Side-chain replacements in a nanobody directed at a DUF29 protein

The target was a DUF29 domain-containing protein from Endozoicomonas.

Target sequence: MKDLYETDYYRWVEQQKEYLTNRQFDQLDVDNLIGEIDDMGSELDTLESRLTTLLLHLLKYDYQVRILNPILPEPYNCRDWMATIDRTRIAIRKLLKKRPHLKSMLNISMNEAYPDGKLLAIKEMNRYVMKHQQLDEHSFPEICPWTFDQVMEEDWLPSSY

Starting nanobody, numbered sequentially along the chain: QVQLVESGGGLVQAGDSLRLSCAASGLTISTYYLGWFRQAPGREREFVASIDKDGSRTYGTDSVKGRFAISRDNAKNTMYLQMNSLKPEDTAVYYCAAVGVEADGNIKLYWGQGTQVTVSS

Predicted complex (target, then binder):
């Protein structure tokens, strides 16, 4: 019966859990269960993509403010990057509210996102730094220097001055 | 080939003074913004002091204000960091940096290899 899935999602979840627990496999709503599993995979990919974007911008912000701005004649105010950080934090919070089970995957998702975020931060900063001493893998930590809670803290930025 | 070479580091006692030098070759420092950074083990590289192209303005981080003074000698193609009233917290590898801004907005950034400063209590 597909009606329960559409009319009372919470009760549908409890019912499917009961069927699995009691090995009543013939009664499983297989089509909707497969759809839910596909959605979980897609939402995990989305979480990792959002974290990649977040970490990328936090790394760029940190380098700009800590290294470049102190000696530049016209410091970059990072306004566009801060706006992206804000929007990305909101998107991650909405995703975790909609899919609370992703909260068990946060450490894994941070570890998967950081290498790509770091690579992108290097590439993007190097579009603007000439090739004499461009950034490389040593310009940022090998392991993510921040926890999920730190990067998601509202208004938190690395190298706050 | 561009090189920035720091010298003048060493082991000193708290309250002592040191002068760091950064000699440039392969670039003319008179067209560059210059700065000193430092990095203690296990910590991120941090800004210490900077000086404008003509030497008219200098900047220093709060923890070194009044104690450290950056200067430049364009004729010798060299910059300096005078460090007075040294504290154990000043212990770090000190790096000089030179930044040039091109007409198209691109940045030329050069680093020295660093010189160790150790301040014992």
């Amino acid at each position: 019966m597909k009606d329960l899935y559409e009319t009372d999602y919470y009760r549908w979840v409890e019912q499917q859990k009961e069927y699995l627990t009691n090995r009543q496999f013939d009664q499983l709503d297989v089509d909707n269960l497969i759809g839910e599993i596909d959605d979980m995979g897609s939402e995990l990919d989305t979480l990792e993509s959002r974290l990649t974007t977040l970490l990328l911008h936090l790394l760029k912000y940190d380098y700009q403010v800590r290294i470049l701005n102190p000696i530049l004649p016209e410091p970059y105010n990072c306004r566009d990057w801060m706006a992206t950080i804000d929007r990305t934090r909101i998107a991650i919070r909405k995703l975790l509210k909609k899919r609370p089970h992703l909260k068990s995957m946060l450490n894994i998702s941070m570890n998967e996102a950081y290498p790509d975020g770091k690579l992108l931060a290097i590439k993007e900063m190097n579009r603007y730094v000439m090739k004499h001493q461009q950034l490389d893998e040593h310009s940022f930590p090998e392991i993510c220097p921040w926890t999920f809670d730190q990067v998601m803290e509202e208004d938190w930025l690395p190298s706050s001055y | 080939q561009v090189q920035l070479v720091e010298s003048g580091g060493g082991l000193v006692q708290a309250g002592d003074s040191l002068r760091l030098s950064c000699a440039a070759s392969g670039l003319t420092i008179s067209t560059y913004y210059l700065g000193w950074f430092r990095q203690a083990p296990g910590r991120e590289r941090e800004f210490v002091a900077s000086i404008d192209k003509d030497g008219s303005r200098t900047y220093g981080t709060d923890s070194v204000k009044g104690r450290f003074a950056i200067s430049r000698d364009n004729a010798k193609n060299t910059m300096y960091l005078q460090m007075n009233s040294l504290k154990p917290e000043d212990t770090a590898v000190y790096y000089c940096a030179a930044v040039g801004v091109e007409a198209d907005g691109n940045i030329k950034l050069y680093w020295g290899q660093g010189t160790q400063v150790t301040v014992s209590s």

Nothing was measured in the laboratory; every structure and every effect on binding is a computed prediction.

The first variant carried G100T in the binder's CDR3 loop, where Gly100 had no steady contact with the target. With this replacement in the binder, predicted affinity held about level. Threonine made no steady contact either, so the position apparently had room for a small side chain but gained nothing from it. The starting design remained the parent sequence.

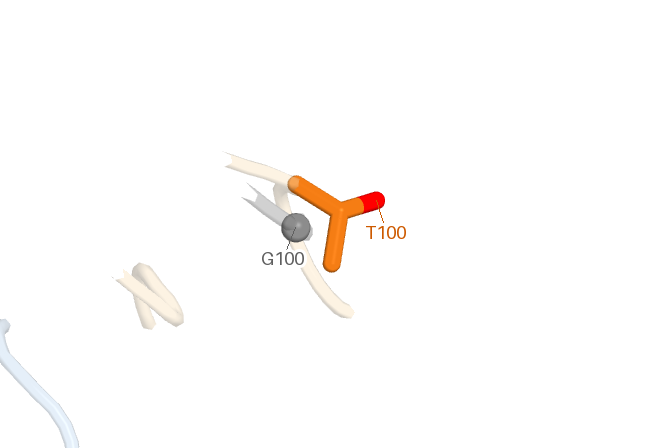
G100T, with the old side chain gray and the new one orange; target residues are blue in the close-ups, but none is near enough to be drawn here. The close-ups each come from a single predicted structure, whose polar contacts are dashed; only those that persist from model to model count as bonds in the text.

V99Q+Y110W altered two CDR3 residues. Val99 lay against the target's Ile71, while Tyr110 packed and hydrogen-bonded with the target's His132. The pair was a severe setback for predicted binding and was discarded. No reliable bound arrangement emerged. A polar amide beside isoleucine or a bulkier ring beside histidine could each have been responsible.

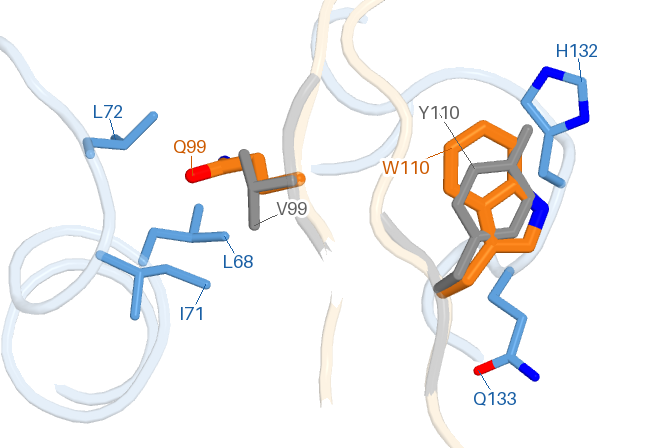
V99Q+Y110W laid onto the parent's pose, with target Leu68, Ile71, Leu72, His132 and Gln133.

G35L added a side chain at Gly35 of CDR1, which only grazed the target's Ile71. Once it was made, the modelled interaction was badly undermined, and the parent sequence was kept. The variant could not be placed on the target with confidence. Glycine probably left space that Ile71 or the neighboring binder residues needed.

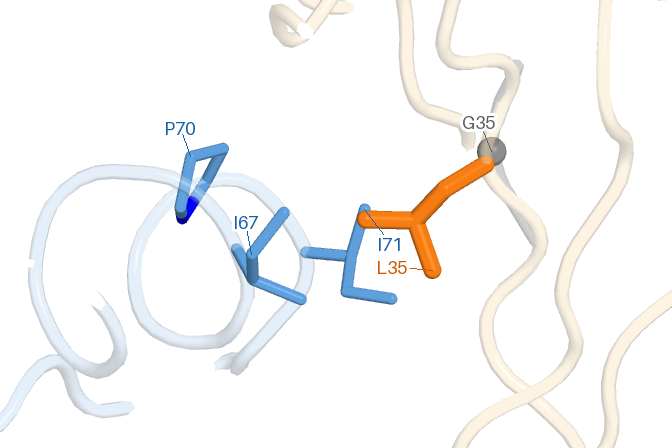
G35L superimposed on the parent's pose, with target Ile67, Pro70 and Ile71.

L109F replaced a CDR3 leucine that lightly touched the target's Tyr63, Leu68, Val129, His132 and Gln133. Predicted binding was far worse than that of the parent sequence, which stayed in place. No convincing complex was obtained. With so many neighbors, the leucine may have occupied a recess poorly shaped for a flat, rigid ring.

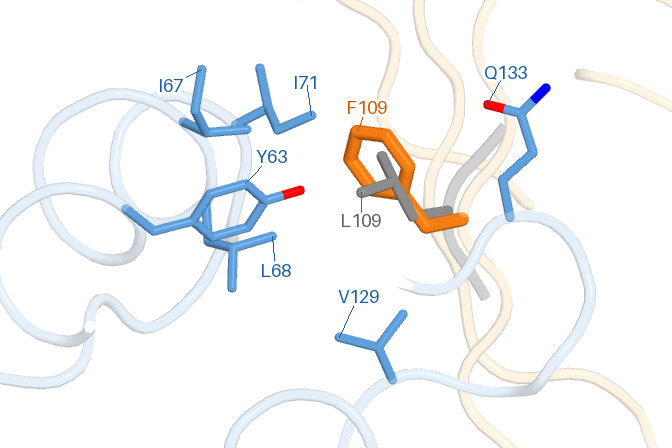
L109F laid onto the parent's pose, with target Tyr63, Ile67, Leu68, Ile71, Val129 and Gln133.

In S50R+Y110N, the first replacement removed a CDR2 serine that hydrogen-bonded to the backbone of the target's Pro70 and rested on Ile71. The second removed the tyrosine that engaged the target's His132. This variant was predicted to bind worse and was dropped. Arg50 still met Ile71 but bonded to the backbone of the target's Leu72 instead. Asn110 only brushed His132 and Gln133, and the binder's Asn106 lost its contact with the target's Met130. Either the longer side chain at 50 or the missing ring at 110 might explain the decline.

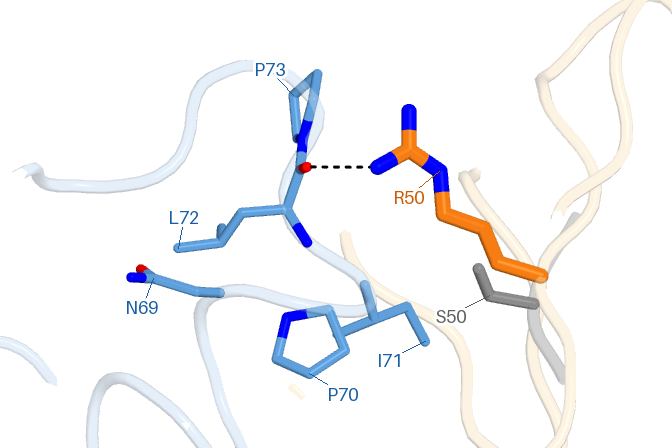
S50R, with target Asn69, Pro70, Ile71, Leu72 and Pro73.

L34Y+V99L enlarged two binder residues near the target's Ile71, which Leu34 of CDR1 scarcely reached and Val99 packed against. With both in the binder, predicted affinity fell steeply, and neither was retained. There was no dependable pose to inspect. Crowding around Ile71 was plausible, but position 34 usually faces the core of a nanobody, so tyrosine could also have disturbed the fold.

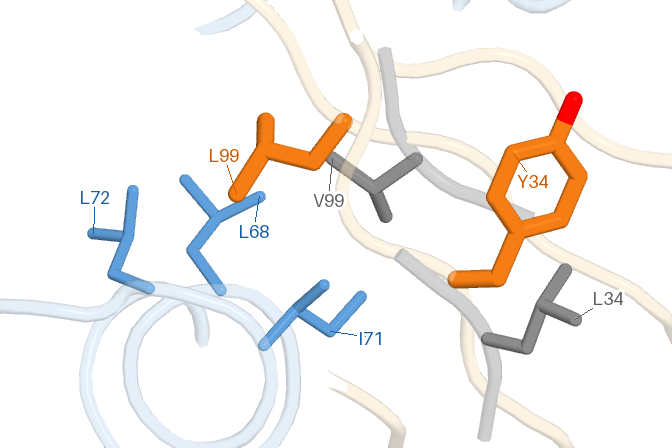
L34Y+V99L, with target Leu68, Ile71 and Leu72.

S50Y changed only the binder serine that contacted the target's Pro70 backbone and Ile71. It was a major setback for computed binding, leaving the parent sequence unchanged. The binding mode became uncertain. Taken with the arginine variant, this suggested that a short side chain suited the close approach to the target at this point.

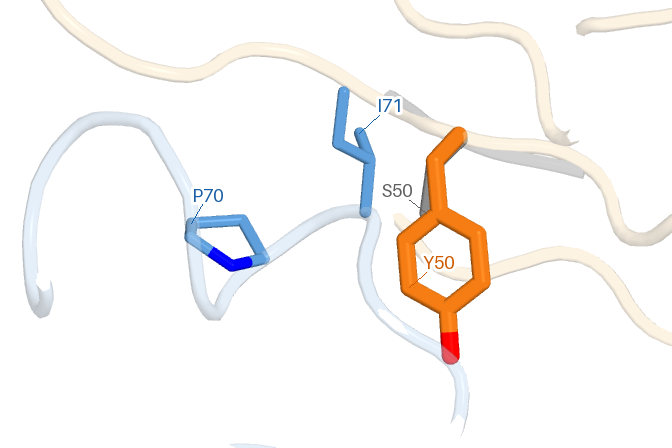
S50Y superimposed on the parent's pose, with target Pro70 and Ile71.

G35P returned to the binder glycine at the edge of the target's Ile71. Once proline was introduced, the predicted interaction was greatly weakened, and the variant was set aside. Again no trustworthy complex formed. Proline restricts the backbone and removes an amide hydrogen, which could distort a strand; like leucine, it also takes up space that glycine leaves free.

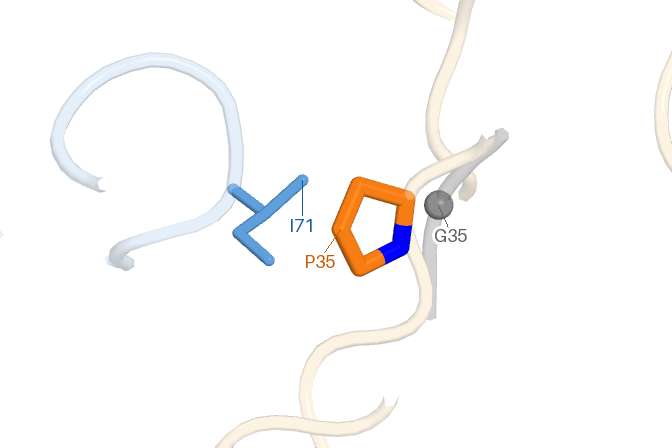
G35P laid onto the parent's pose, with target Ile71.

K108S shortened a CDR3 lysine that lay against the target's Met130. Predicted binding was better than that of the parent sequence, and this variant became the new parent. Serine hardly touched Met130, so added contact did not explain the gain. Removing a long, positively charged side chain near the target's Lys131 may have eased repulsion or crowding.

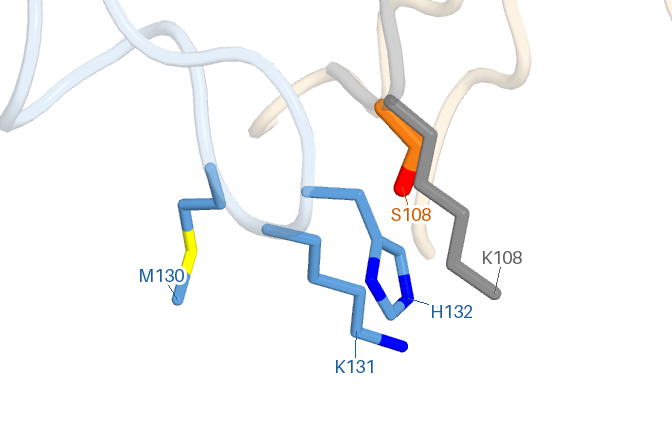
K108S, with target Met130, Lys131 and His132.

N106K replaced a CDR3 asparagine that had packed on the target's Met130 in the starting design. The variant was predicted to bind better, and it became the parent sequence, now carrying N106K+K108S. Lys106 hydrogen-bonded to the backbone of the target's Arg127 and ran along Tyr128, Val129 and Lys131. The backbone hydrogen bonds of the binder's Ile107 shifted from target Tyr128 and Met130 to Val129 and Lys131, and the binder's Glu102 came to rest against Lys131. Lysine's reach probably supported this new alignment, since simple charge attraction was unlikely beside an arginine and another lysine.

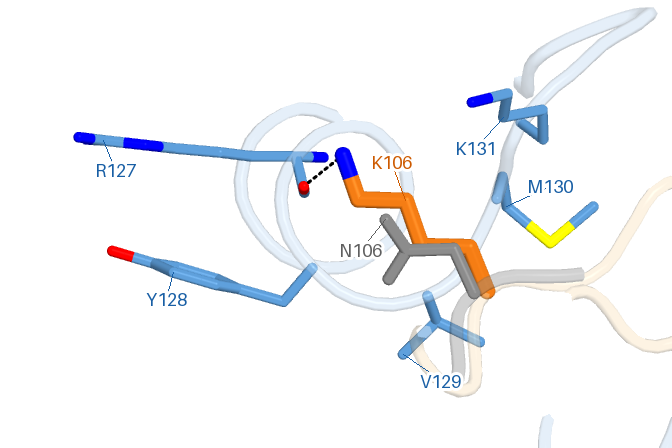
N106K, with target Arg127, Tyr128, Val129, Met130 and Lys131.

I107L altered the CDR3 residue that packed on the target's Leu72 and Val129 and paired through its backbone with Val129 and Lys131. With leucine in the binder, predicted affinity was essentially unchanged, and isoleucine was kept. Leu107 preserved both backbone bonds and packed on the target's Leu68 and Leu72, while small gains and losses occurred elsewhere. Either branched hydrocarbon side chain seemed adequate for this nonpolar patch.

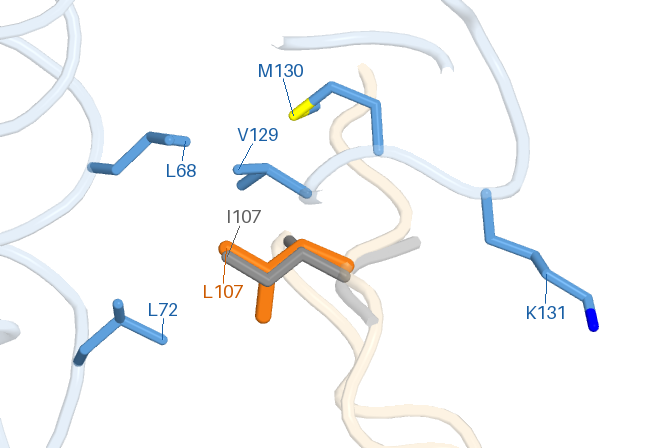
I107L, with target Leu68, Leu72, Val129, Met130 and Lys131.

A97G removed a methyl group at the base of CDR3 that just reached the target's Ile71. It was a setback for predicted binding and was not adopted. Gly97 had no steady target contact. Farther along the loop, Lys106 lost its bond to the target's Arg127, Glu102 left the target's Lys131, and Ile107 regained a backbone bond to the target's Tyr128. A more flexible base may have let the loop slip toward its earlier alignment.

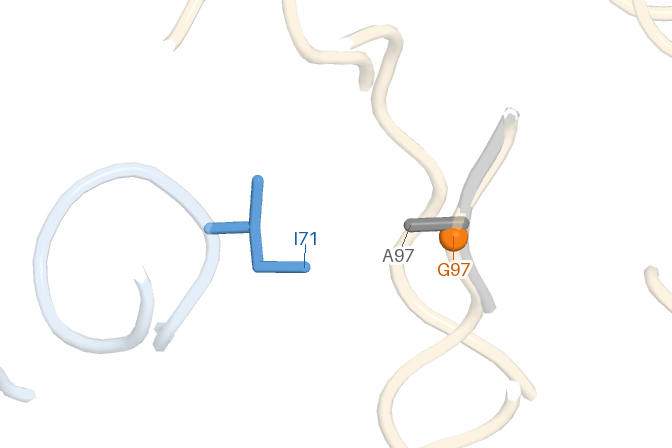
A97G, with target Ile71.

Y33D exchanged a CDR1 tyrosine, which rested on the target's Pro73, for a short acidic residue. After the exchange, the modelled interaction was about as strong as in the parent sequence, which was retained. Asp33 only skimmed the target's Ile71 and Pro73, and the binder's Ser50 no longer packed on Ile71. The contact between tyrosine and proline apparently contributed little.

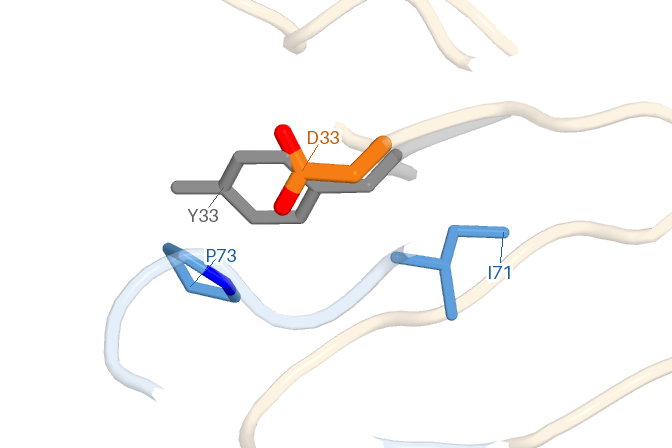
Y33D, with target Ile71 and Pro73.

V101I+Y110P changed the CDR3 valine that met the target's Pro73 and the tyrosine that now lay on the target's His132 and Gln133. Computed binding was worse than that of the parent sequence, and both replacements were dropped. Ile101 made only faint contact with Leu72 and Pro73, and Pro110 retained Gln133 alone. The bonds from binder Lys106 to target Arg127 and from binder Ile107 to target Val129 disappeared. Proline may have reshaped the loop, although the two effects could not be separated.

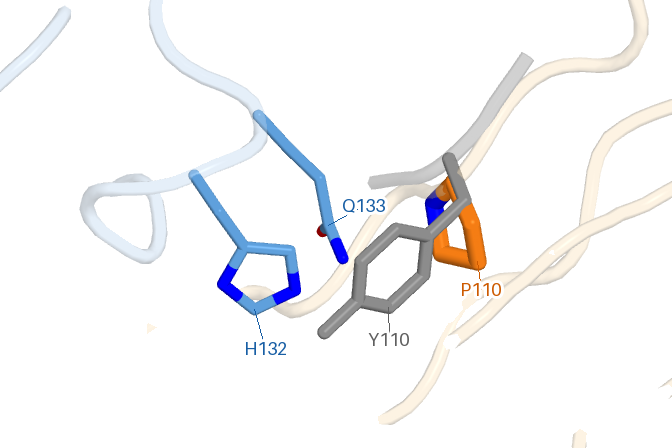
Y110P, with target His132 and Gln133.

Y110F removed only the hydroxyl from the binder ring lying against the target's His132 and Gln133. This variant was predicted to bind no differently, and tyrosine stayed. Phe110 packed on the same two residues, which suggested that the ring supplied the useful contact and the hydroxyl was dispensable.

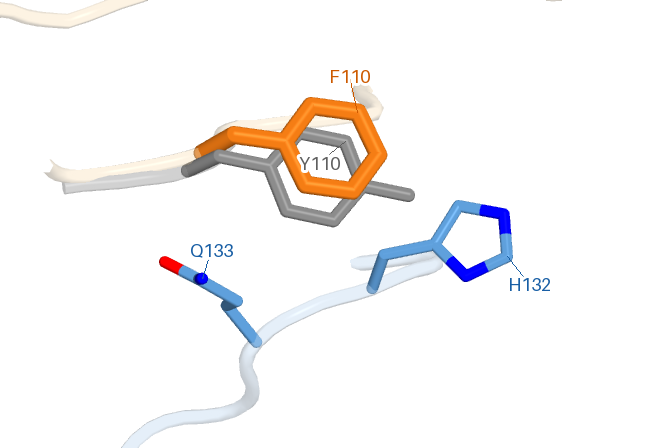
Y110F, with target His132 and Gln133.

V101Q+G105F replaced the binder valine on the target's Pro73 and a CDR3 glycine with no steady target contact. With the pair in the binder, predicted affinity fell, so the parent sequence stood. Gln101 still packed on Pro73, while Phe105 barely reached the target's Tyr128. The binder's Lys106 lost its bond to Arg127, and Ile107 again paired with target Tyr128 and Met130. Glycine may have been needed for the turn of the loop, but glutamine could also have contributed.

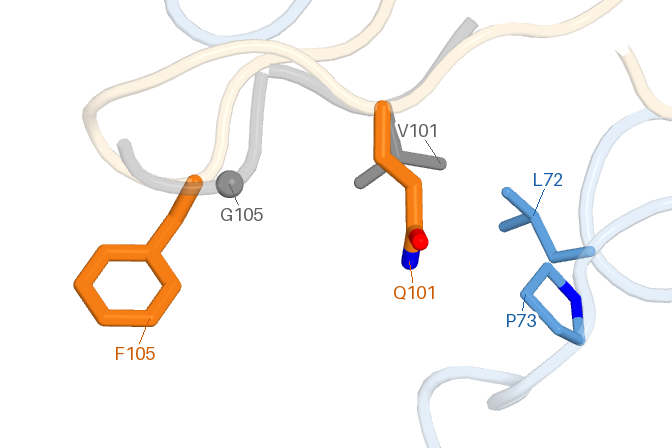
V101Q+G105F, with target Leu72 and Pro73.

V99A+G100T trimmed the binder valine on the target's Ile71 and added a side chain at the adjacent glycine, which had no steady contact. The pair was an improvement for predicted binding and joined the parent sequence. Ala99 still packed on Ile71, now along with the binder's Tyr33, and Thr100 remained free of steady contacts. The binder's Asp104 gained contact with the target's Lys131, and Lys106 with the target's Met130, although Val101 left Pro73 and Trp111 lost a backbone bond to Gln133. A smaller residue at 99 may have allowed closer seating. G100T had been neutral in the starting design, but V99A was never tested alone, so the gain belonged to the pair.

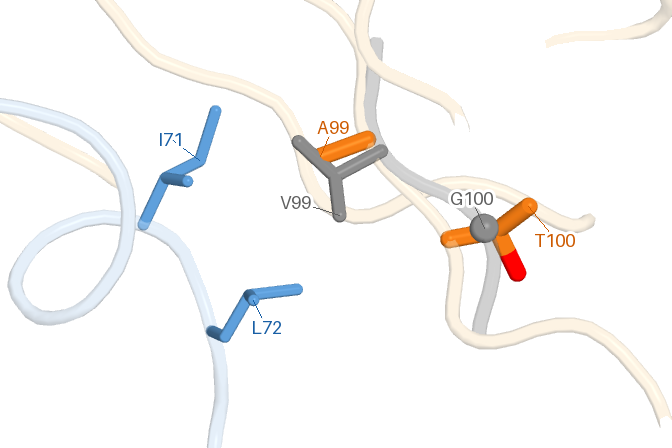
V99A+G100T, with target Ile71 and Leu72.

L109H placed a polar ring at the binder leucine that now packed on the target's Met130. Once it was made, the predicted interaction was severely undermined, and leucine was kept. His109 formed a backbone hydrogen bond to the target's Gln133 but no longer packed on Met130. The salt bridge between binder Asp104 and target Lys131 was lost, and Ile107 paired once more with target Tyr128 and Met130. Since phenylalanine had also fared badly, ring shape was a likelier common cause than polarity.

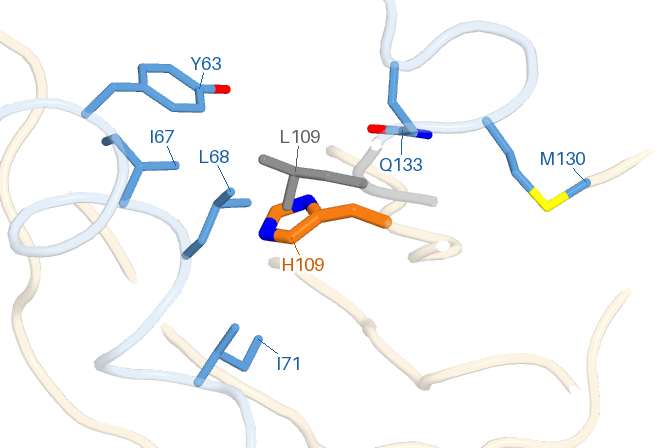
L109H, with target Tyr63, Ile67, Leu68, Ile71, Met130 and Gln133.

The best design carried V99A+G100T+N106K+K108S. It was predicted to bind far better than the starting nanobody, and its interface was modelled with confidence.

Final sequence: QVQLVESGGGLVQAGDSLRLSCAASGLTISTYYLGWFRQAPGREREFVASIDKDGSRTYGTDSVKGRFAISRDNAKNTMYLQMNSLKPEDTAVYYCAAATVEADGKISLYWGQGTQVTVSS

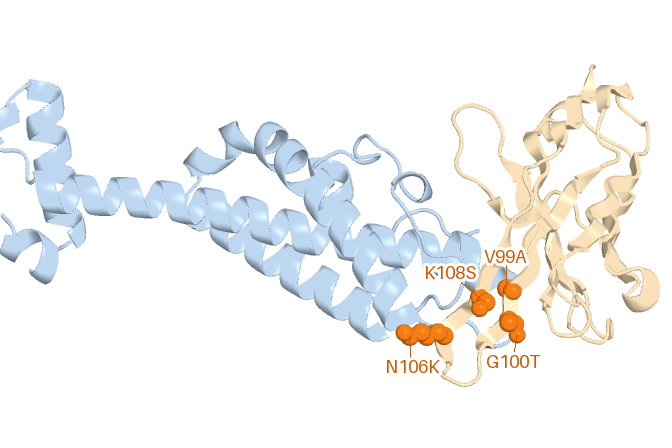
The final complex, with the target pale blue, the binder pale orange and the side chains that differ from the start as orange spheres.

The predictions favored a binder that engaged two stretches of this target. The first, from Arg66 to Pro73, was largely nonpolar. The binder's Phe37, Phe47 and Trp111 covered Ile67, Pro70 and Ile71 between them, while Glu44 formed a salt bridge with Arg66 and Arg45 bonded to it through the backbone; these framework residues were never varied. Around Ile71, small binder residues were preferred: glycine at 35, serine at 50, alanine at 97 and, together with Thr100, alanine at 99.

The second stretch, from Arg127 to Gln133, was held by CDR3. Here the predictions favored lysine at 106 reaching the Arg127 backbone, isoleucine or leucine at 107 with backbone bonds to Val129 and Lys131, serine over lysine at 108, leucine at 109, and tyrosine or phenylalanine at 110. The binder's Glu102 and Asp104 supplied acidic partners for Lys131. The changes to avoid, on these predictions, were added bulk near Ile71, proline at 35, rings at 109, glycine at 97, and replacements that let CDR3 drift back toward its earlier pairing with Tyr128.